User: The target is a pentapeptide repeat-containing protein from Bacillaceae.

Target sequence: MIKSDLKGSSFNGCIMDHTNFNSSDLSGVCFGNQIFRGTIFKHTGLKGTSFRNATFYNVSFKTDVKKAVFDGAKMDKLTYALLKGYKANLKNVTLI

Starting minibinder: SNSSERIKQLIQEAKRRLQKQKEKVRKKARKSAKKKRAVKRILKQLDEQLEEAIDIVESSADDDDDEDDLIQFLRDVFSIIEEQMIQAERQIAR

The predicted pose of the binder on its target:
Amino acid sequence: MIKSDLKGSSFNGCIMDHTNFNSSDLSGVCFGNQIFRGTIFKHTGLKGTSFRNATFYNVSFKTDVKKAVFDGAKMDKLTYALLKGYKANLKNVTLI
Amino acid sequence: SNSSERIKQLIQEAKRRLQKQKEKVRKKARKSAKKKRAVKRILKQLDEQLEEAIDIVESSADDDDDEDDLIQFLRDVFSIIEEQMIQAERQIAR
């Protein structure tokens, strides 16, 4: 059941290192405070998915990101530029 | 040349320049199996992100009609990718 997934997760280190979520449905999942390094979200359901306060290092988004939440996230310049090109909502994002 | 041609030329030039930088990074790692695996992973991710930038521009048929904005987006992304390849080269050298 997704409702217990990653809730209260605050993991030090790279939990999602080079993980490929191809064709996964992560709609409504909360990834708050997670660290993503080289992660791939390809054909991934992200409607209502929360990345609040997550950290991204070179993460690929080849999917619809318009309904995902990135408030408080931190990300490298390349990940930020691509998410902006995909029209993600990036109002409260910090570049690292 | 026309709008589409400027973008194609920019992409071709960037791919040639980045290929040269990739070869520099690979050369620095050739004596270590561990470093070769790390370099392969880094370069593969950067190639993925390069193709994302190209896909964004090529599918940009909607509200973003300004070719100069698309060109600037590509130049910015290509510059960041090259910078990260140079950084990877430096880290592999240590």

All structures and binding effects here are model predictions, not experimental findings.

In the first round, what happens on mutating the binder's glutamine 45 to tyrosine and glutamate 48 to isoleucine?

Reply: The pair is a predicted loss. On the binder's second helix, Tyr45 keeps the hydrogen bond to the target's Asn58 backbone but leaves Gly38. Uncharged Ile48 cannot form glutamate's salt bridge with target Lys62, and only grazes Ile40 and Ser60. Either mutation could be responsible. The starting design remains the template, the best so far.

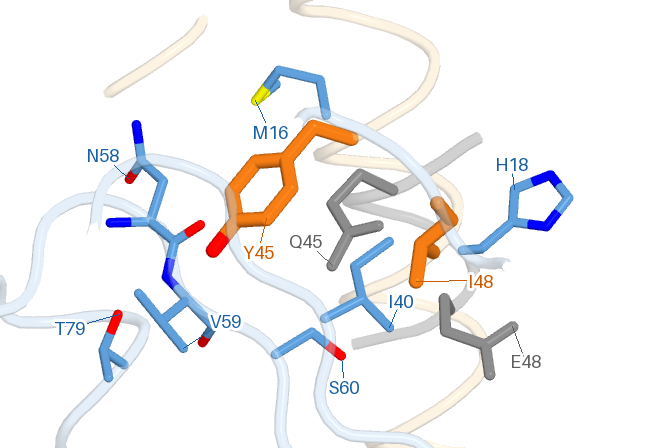
Glutamine 45 to tyrosine and glutamate 48 to isoleucine near target Ile40, Asn58 and Ser60, with old side chains gray, new ones orange and target residues blue. Here and below, any dashes link polar atoms that lie close in one sampled model; the description keeps to bonds found in a majority of the models.

User: What about glutamine 49 to asparagine with isoleucine 81 to asparagine?

Reply: Predicted affinity is lower, so neither is kept. Gln49 hydrogen-bonds to the target's Asn58 and Val59 backbone and lies against Leu78 and Leu82; the shorter asparagine reaches only Leu78. On the binder's third helix, polar Asn81 gives up isoleucine's hydrophobic contact with that same leucine.

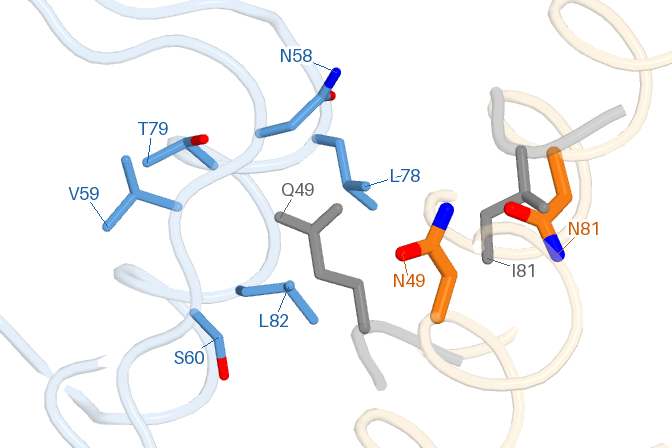
Glutamine 49 to asparagine and isoleucine 81 to asparagine, with target Asn58, Val59, Leu78 and Leu82.

User: And glutamine 45 to threonine with leucine 50 to glutamate?

Reply: This is predicted to boost binding, and both mutations enter the template. Thr45 hydrogen-bonds to the backbone of target Gly38 instead of Asn58, while position 50 has no lasting target contact before or after. Nearby, binder Lys44 settles against target Ile40, Glu48 pairs with target Lys42, and Glu51 with target Lys62, though Gln49 loses its bond to Asn58. The new salt bridges may help, but neither mutation can be credited alone.

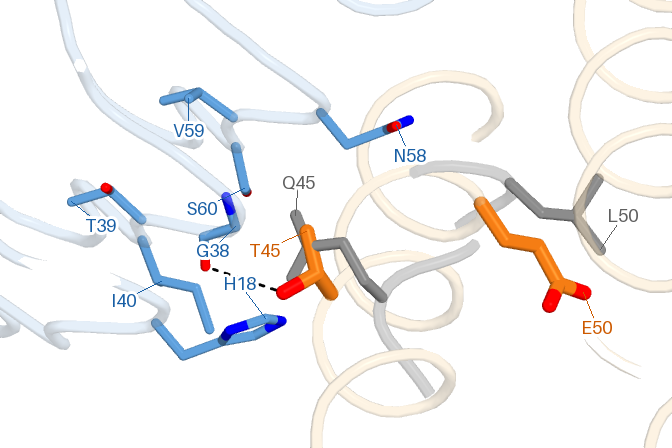
Glutamine 45 to threonine and leucine 50 to glutamate, with target Gly38, Ile40 and Asn58.

User: How do glutamate 52 to isoleucine and phenylalanine 73 to methionine fare?

Reply: The calculation disfavors them, and the template stands. Glu52 hydrogen-bonds to the target's Ser60 and Phe61 backbone. Isoleucine still touches Ser60, Lys62, Leu82 and Tyr86, but its hydrocarbon side chain makes neither bond. Met73 also loses phenylalanine's faint contact with target Ala81 and Leu82.

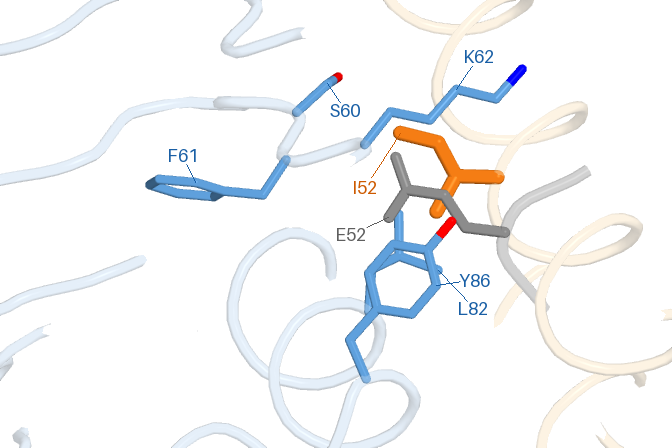
Glutamate 52 to isoleucine amid target Ser60, Phe61, Lys62, Leu82 and Tyr86.

User: What does glutamine 49 to arginine do?

Reply: Predicted affinity is about the same, so Gln49 stays. Arginine preserves the packing on target Ser60, Leu78 and Leu82, and hydrogen-bonds to Asn58 in place of the Val59 backbone. Binder Asp65 gains a salt bridge to target Lys87 while Glu48 loses its bridge to Lys42, so the changes may cancel.

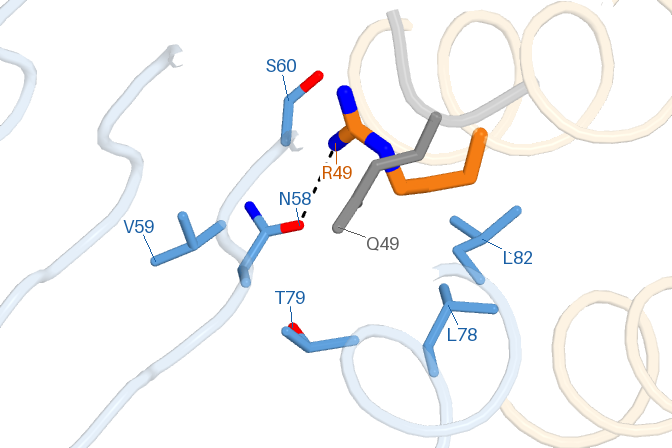
Glutamine 49 to arginine beside target Asn58, Val59, Leu78 and Leu82.

User: Next, glutamate 51 to leucine with glutamine 84 to glutamate?

Reply: These are computed to be unfavorable and are dropped. Leu51 forfeits the salt bridge to target Lys62. Glu84 retains glutamine's hydrogen bond to target Asn58 but brings a negative charge close to Asp76. Lost attraction and added repulsion are both plausible causes.

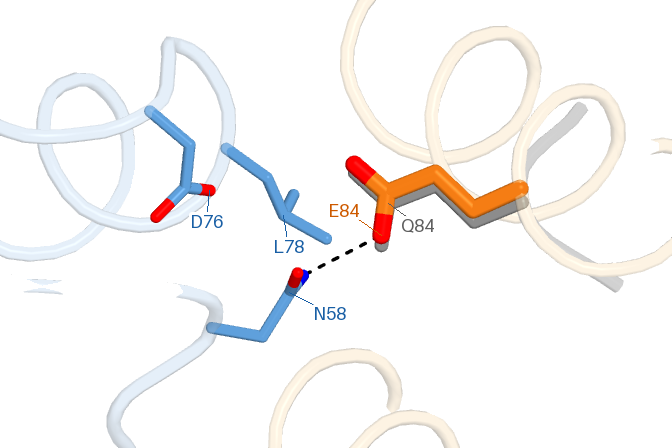
Glutamine 84 to glutamate near target Asn58 and Asp76.

User: What about threonine 45 to isoleucine with alanine 53 to valine?

Reply: The prediction hardly moves, and the template is unchanged. Ile45 trades the hydrogen bond to target Gly38 for packing against Gly38 and Asn58, suggesting that bond is dispensable. Val53, like alanine, just brushes target Leu82.

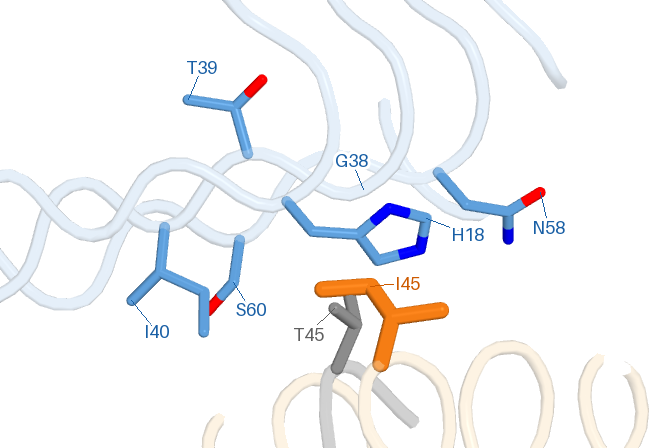
Threonine 45 to isoleucine near target Gly38 and Asn58.

User: And glutamate 48 to aspartate with alanine 53 to valine?

Reply: A large predicted loss rules this pair out. Asp48 keeps the charge but loses the salt bridge to target Lys42, only skimming Ile40, Ser60 and Lys62. Val53 again brushes target Leu82. Since that valine was tolerated in the previous pairing, the shortened reach at 48 is the likelier cause.

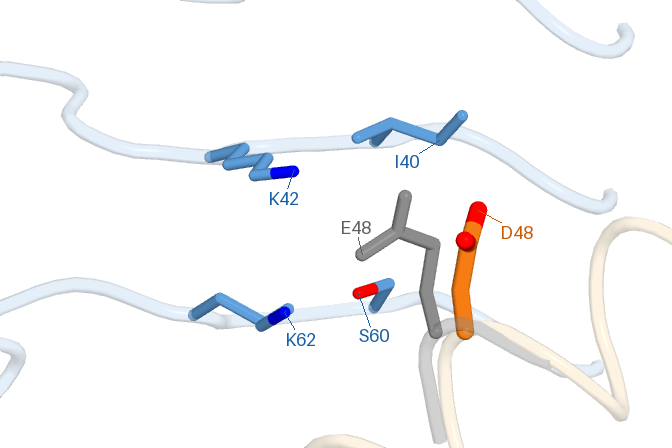
Glutamate 48 to aspartate near target Ile40, Lys42, Ser60 and Lys62.

User: How about arginine 41 to valine with glutamate 52 to leucine?

Reply: They are predicted to diminish binding and are not kept. Val41 rests on target His18 as arginine did. Leu52 retains glutamate's packing but not its hydrogen bonds to target Ser60 and Phe61, and binder Glu48 loses its bridge to Lys42. As with isoleucine, packing alone seems insufficient at 52, though both came with a second mutation.

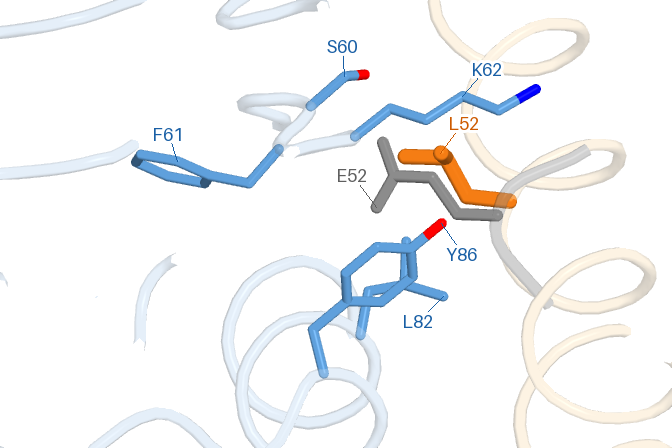
Glutamate 52 to leucine amid target Ser60, Phe61, Leu82 and Tyr86.

User: What happens with glutamate 83 to methionine?

Reply: It is computed to be roughly neutral, and Glu83 stays. In this template the glutamate only grazes target Lys77, so methionine, which makes no lasting contact, probably has little to lose.

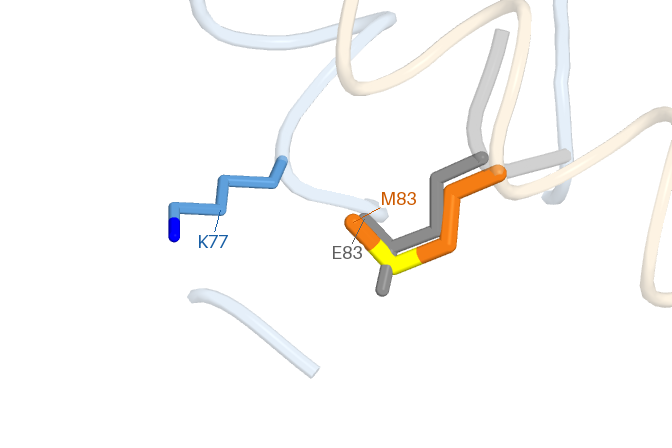
Glutamate 83 to methionine near target Lys77.

User: And glutamine 49 to tyrosine with isoleucine 81 to valine?

Reply: Predicted affinity is far lower, so the template holds. Tyr49 hydrogen-bonds to the backbone of target Asn58 rather than Val59, and touches Leu78 but no longer Ser60 or Leu82. The smaller Val81 lets go of Leu78. Binder residues 41, 44 and 45 lose contacts too, perhaps because the rigid ring displaces their helix, although the mutations' effects cannot be separated.

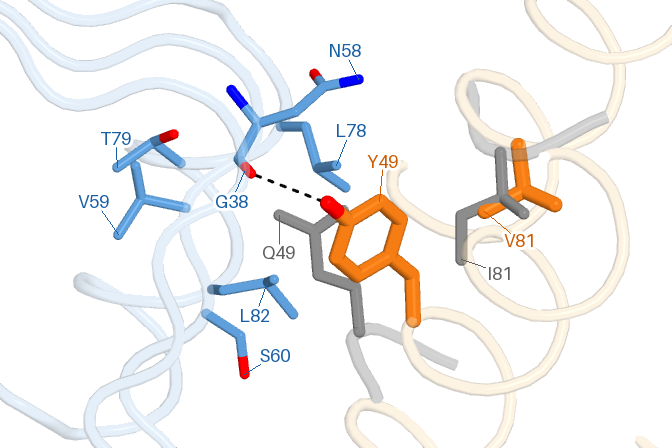
Glutamine 49 to tyrosine and isoleucine 81 to valine, with target Asn58, Val59, Leu78 and Leu82.

User: What does isoleucine 56 to methionine do?

Reply: It is disfavored by the calculation, and Ile56 stays. Both side chains cover target Leu82, Gly85 and Tyr86, so their immediate contacts do not explain the result. Binder Asp55 loses a hydrogen bond to Tyr86, and the stiffer, branched isoleucine may simply fit this helical surface better.

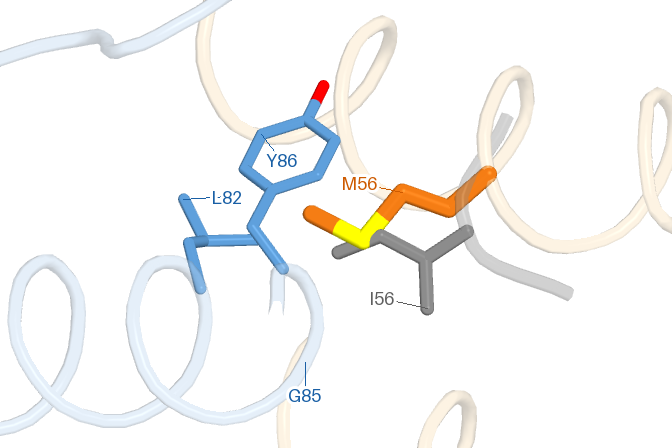
Isoleucine 56 to methionine against target Leu82, Gly85 and Tyr86.

User: What about phenylalanine 73 to methionine by itself?

Reply: That is a predicted loss, so Phe73 remains. Only a faint contact with target Ala81 and Leu82 disappears; the ring may also help brace the binder's helices. The earlier result with Ile52 therefore cannot be blamed on position 52 alone.

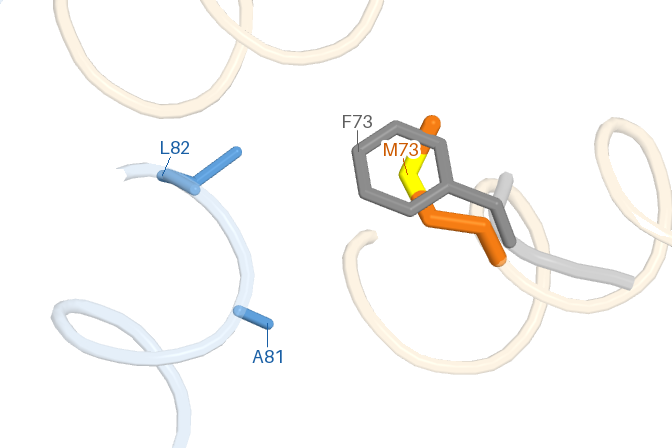
Phenylalanine 73 to methionine near target Ala81 and Leu82.

User: And arginine 41 to methionine with glutamate 83 to aspartate?

Reply: The calculation finds little difference, and neither is adopted. Met41 still lies against target His18, suggesting that this contact needs no positive charge. Asp83 loses only a glancing contact with target Lys77.

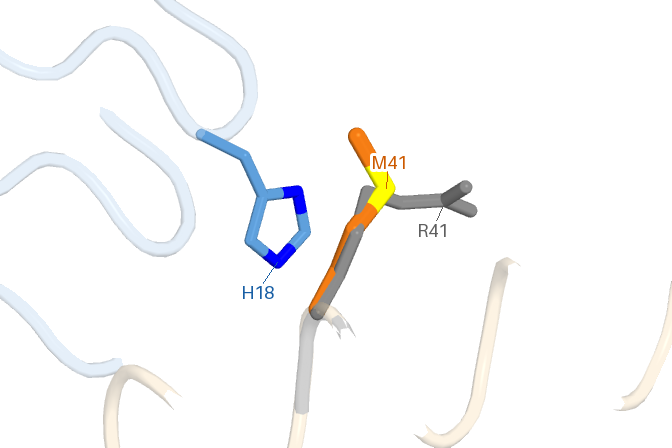
Arginine 41 to methionine beside target His18.

User: How does glutamate 52 to aspartate fare?

Reply: It brings a predicted gain and joins the template. Asp52 keeps the hydrogen bonds to the target's Ser60 and Phe61 backbone, stops packing on Phe61 and Lys62, and adds a bond to Tyr86 involving the backbone. Binder Gln49 now bonds to target Asn58 and Thr79. The shorter acid may seat the helix more snugly, outweighing the loss of Glu51's salt bridge and of contacts from Lys44 and Thr45.

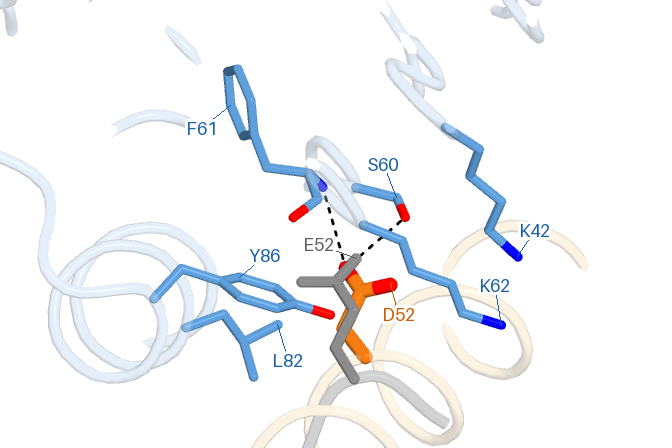
Glutamate 52 to aspartate amid target Ser60, Phe61, Lys62 and Tyr86.

User: What about aspartate 47 to serine?

Reply: Predicted binding is essentially unchanged, probably because neither residue engages the target. Asp47 is kept.

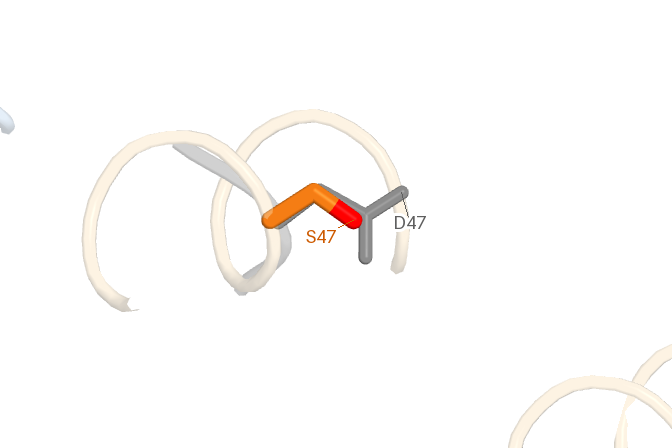
Aspartate 47 to serine, with no target residue close enough to show.

User: Which design is best overall, and what does this target want?

Reply: The best carries Thr45, Glu50 and Asp52. Its predicted affinity is far higher than the starting design's, and its interface is modelled with confidence.

Final sequence: SNSSERIKQLIQEAKRRLQKQKEKVRKKARKSAKKKRAVKRILKTLDEQEEDAIDIVESSADDDDDEDDLIQFLRDVFSIIEEQMIQAERQIAR

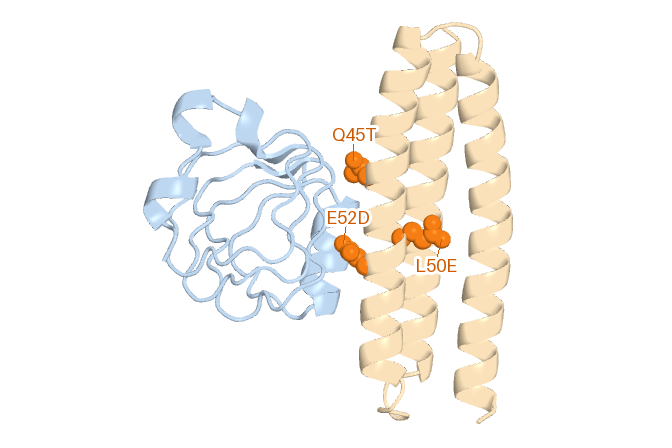
The final complex, with the target pale blue, the binder pale orange and side chains that differ from the start as orange spheres.

The predictions favor a second helix that offers polar groups of the right length to the target's loops. Binder position 52 does best with aspartate, bonding to Ser60 and the Phe61 backbone. Position 48 favors glutamate, long enough to reach Lys42. Position 49 suits a long, flexible polar residue, glutamine or arginine, spanning from Asn58 to Leu78 and Leu82. Threonine at 45, finally bonded to target His18, belongs to the best design, though isoleucine was tolerated.

Against the target's helical surface, they favor hydrophobic residues: Ile56 over Leu82, Gly85 and Tyr86, Ile80 and Ile81 on Leu78, and Phe73 at the edge. Neutral Gln84 bonds to target Asn58. Binder positions 41, 47 and 83 appear more forgiving.

Methionine at 56 or 73 is disfavored by itself. On the evidence of paired mutations, the predictions also argue against shortening 48, asparagine or tyrosine at 49, hydrocarbon side chains at 48, 51 or 52, smaller or polar residues at 81, and a negative charge near target Asp76.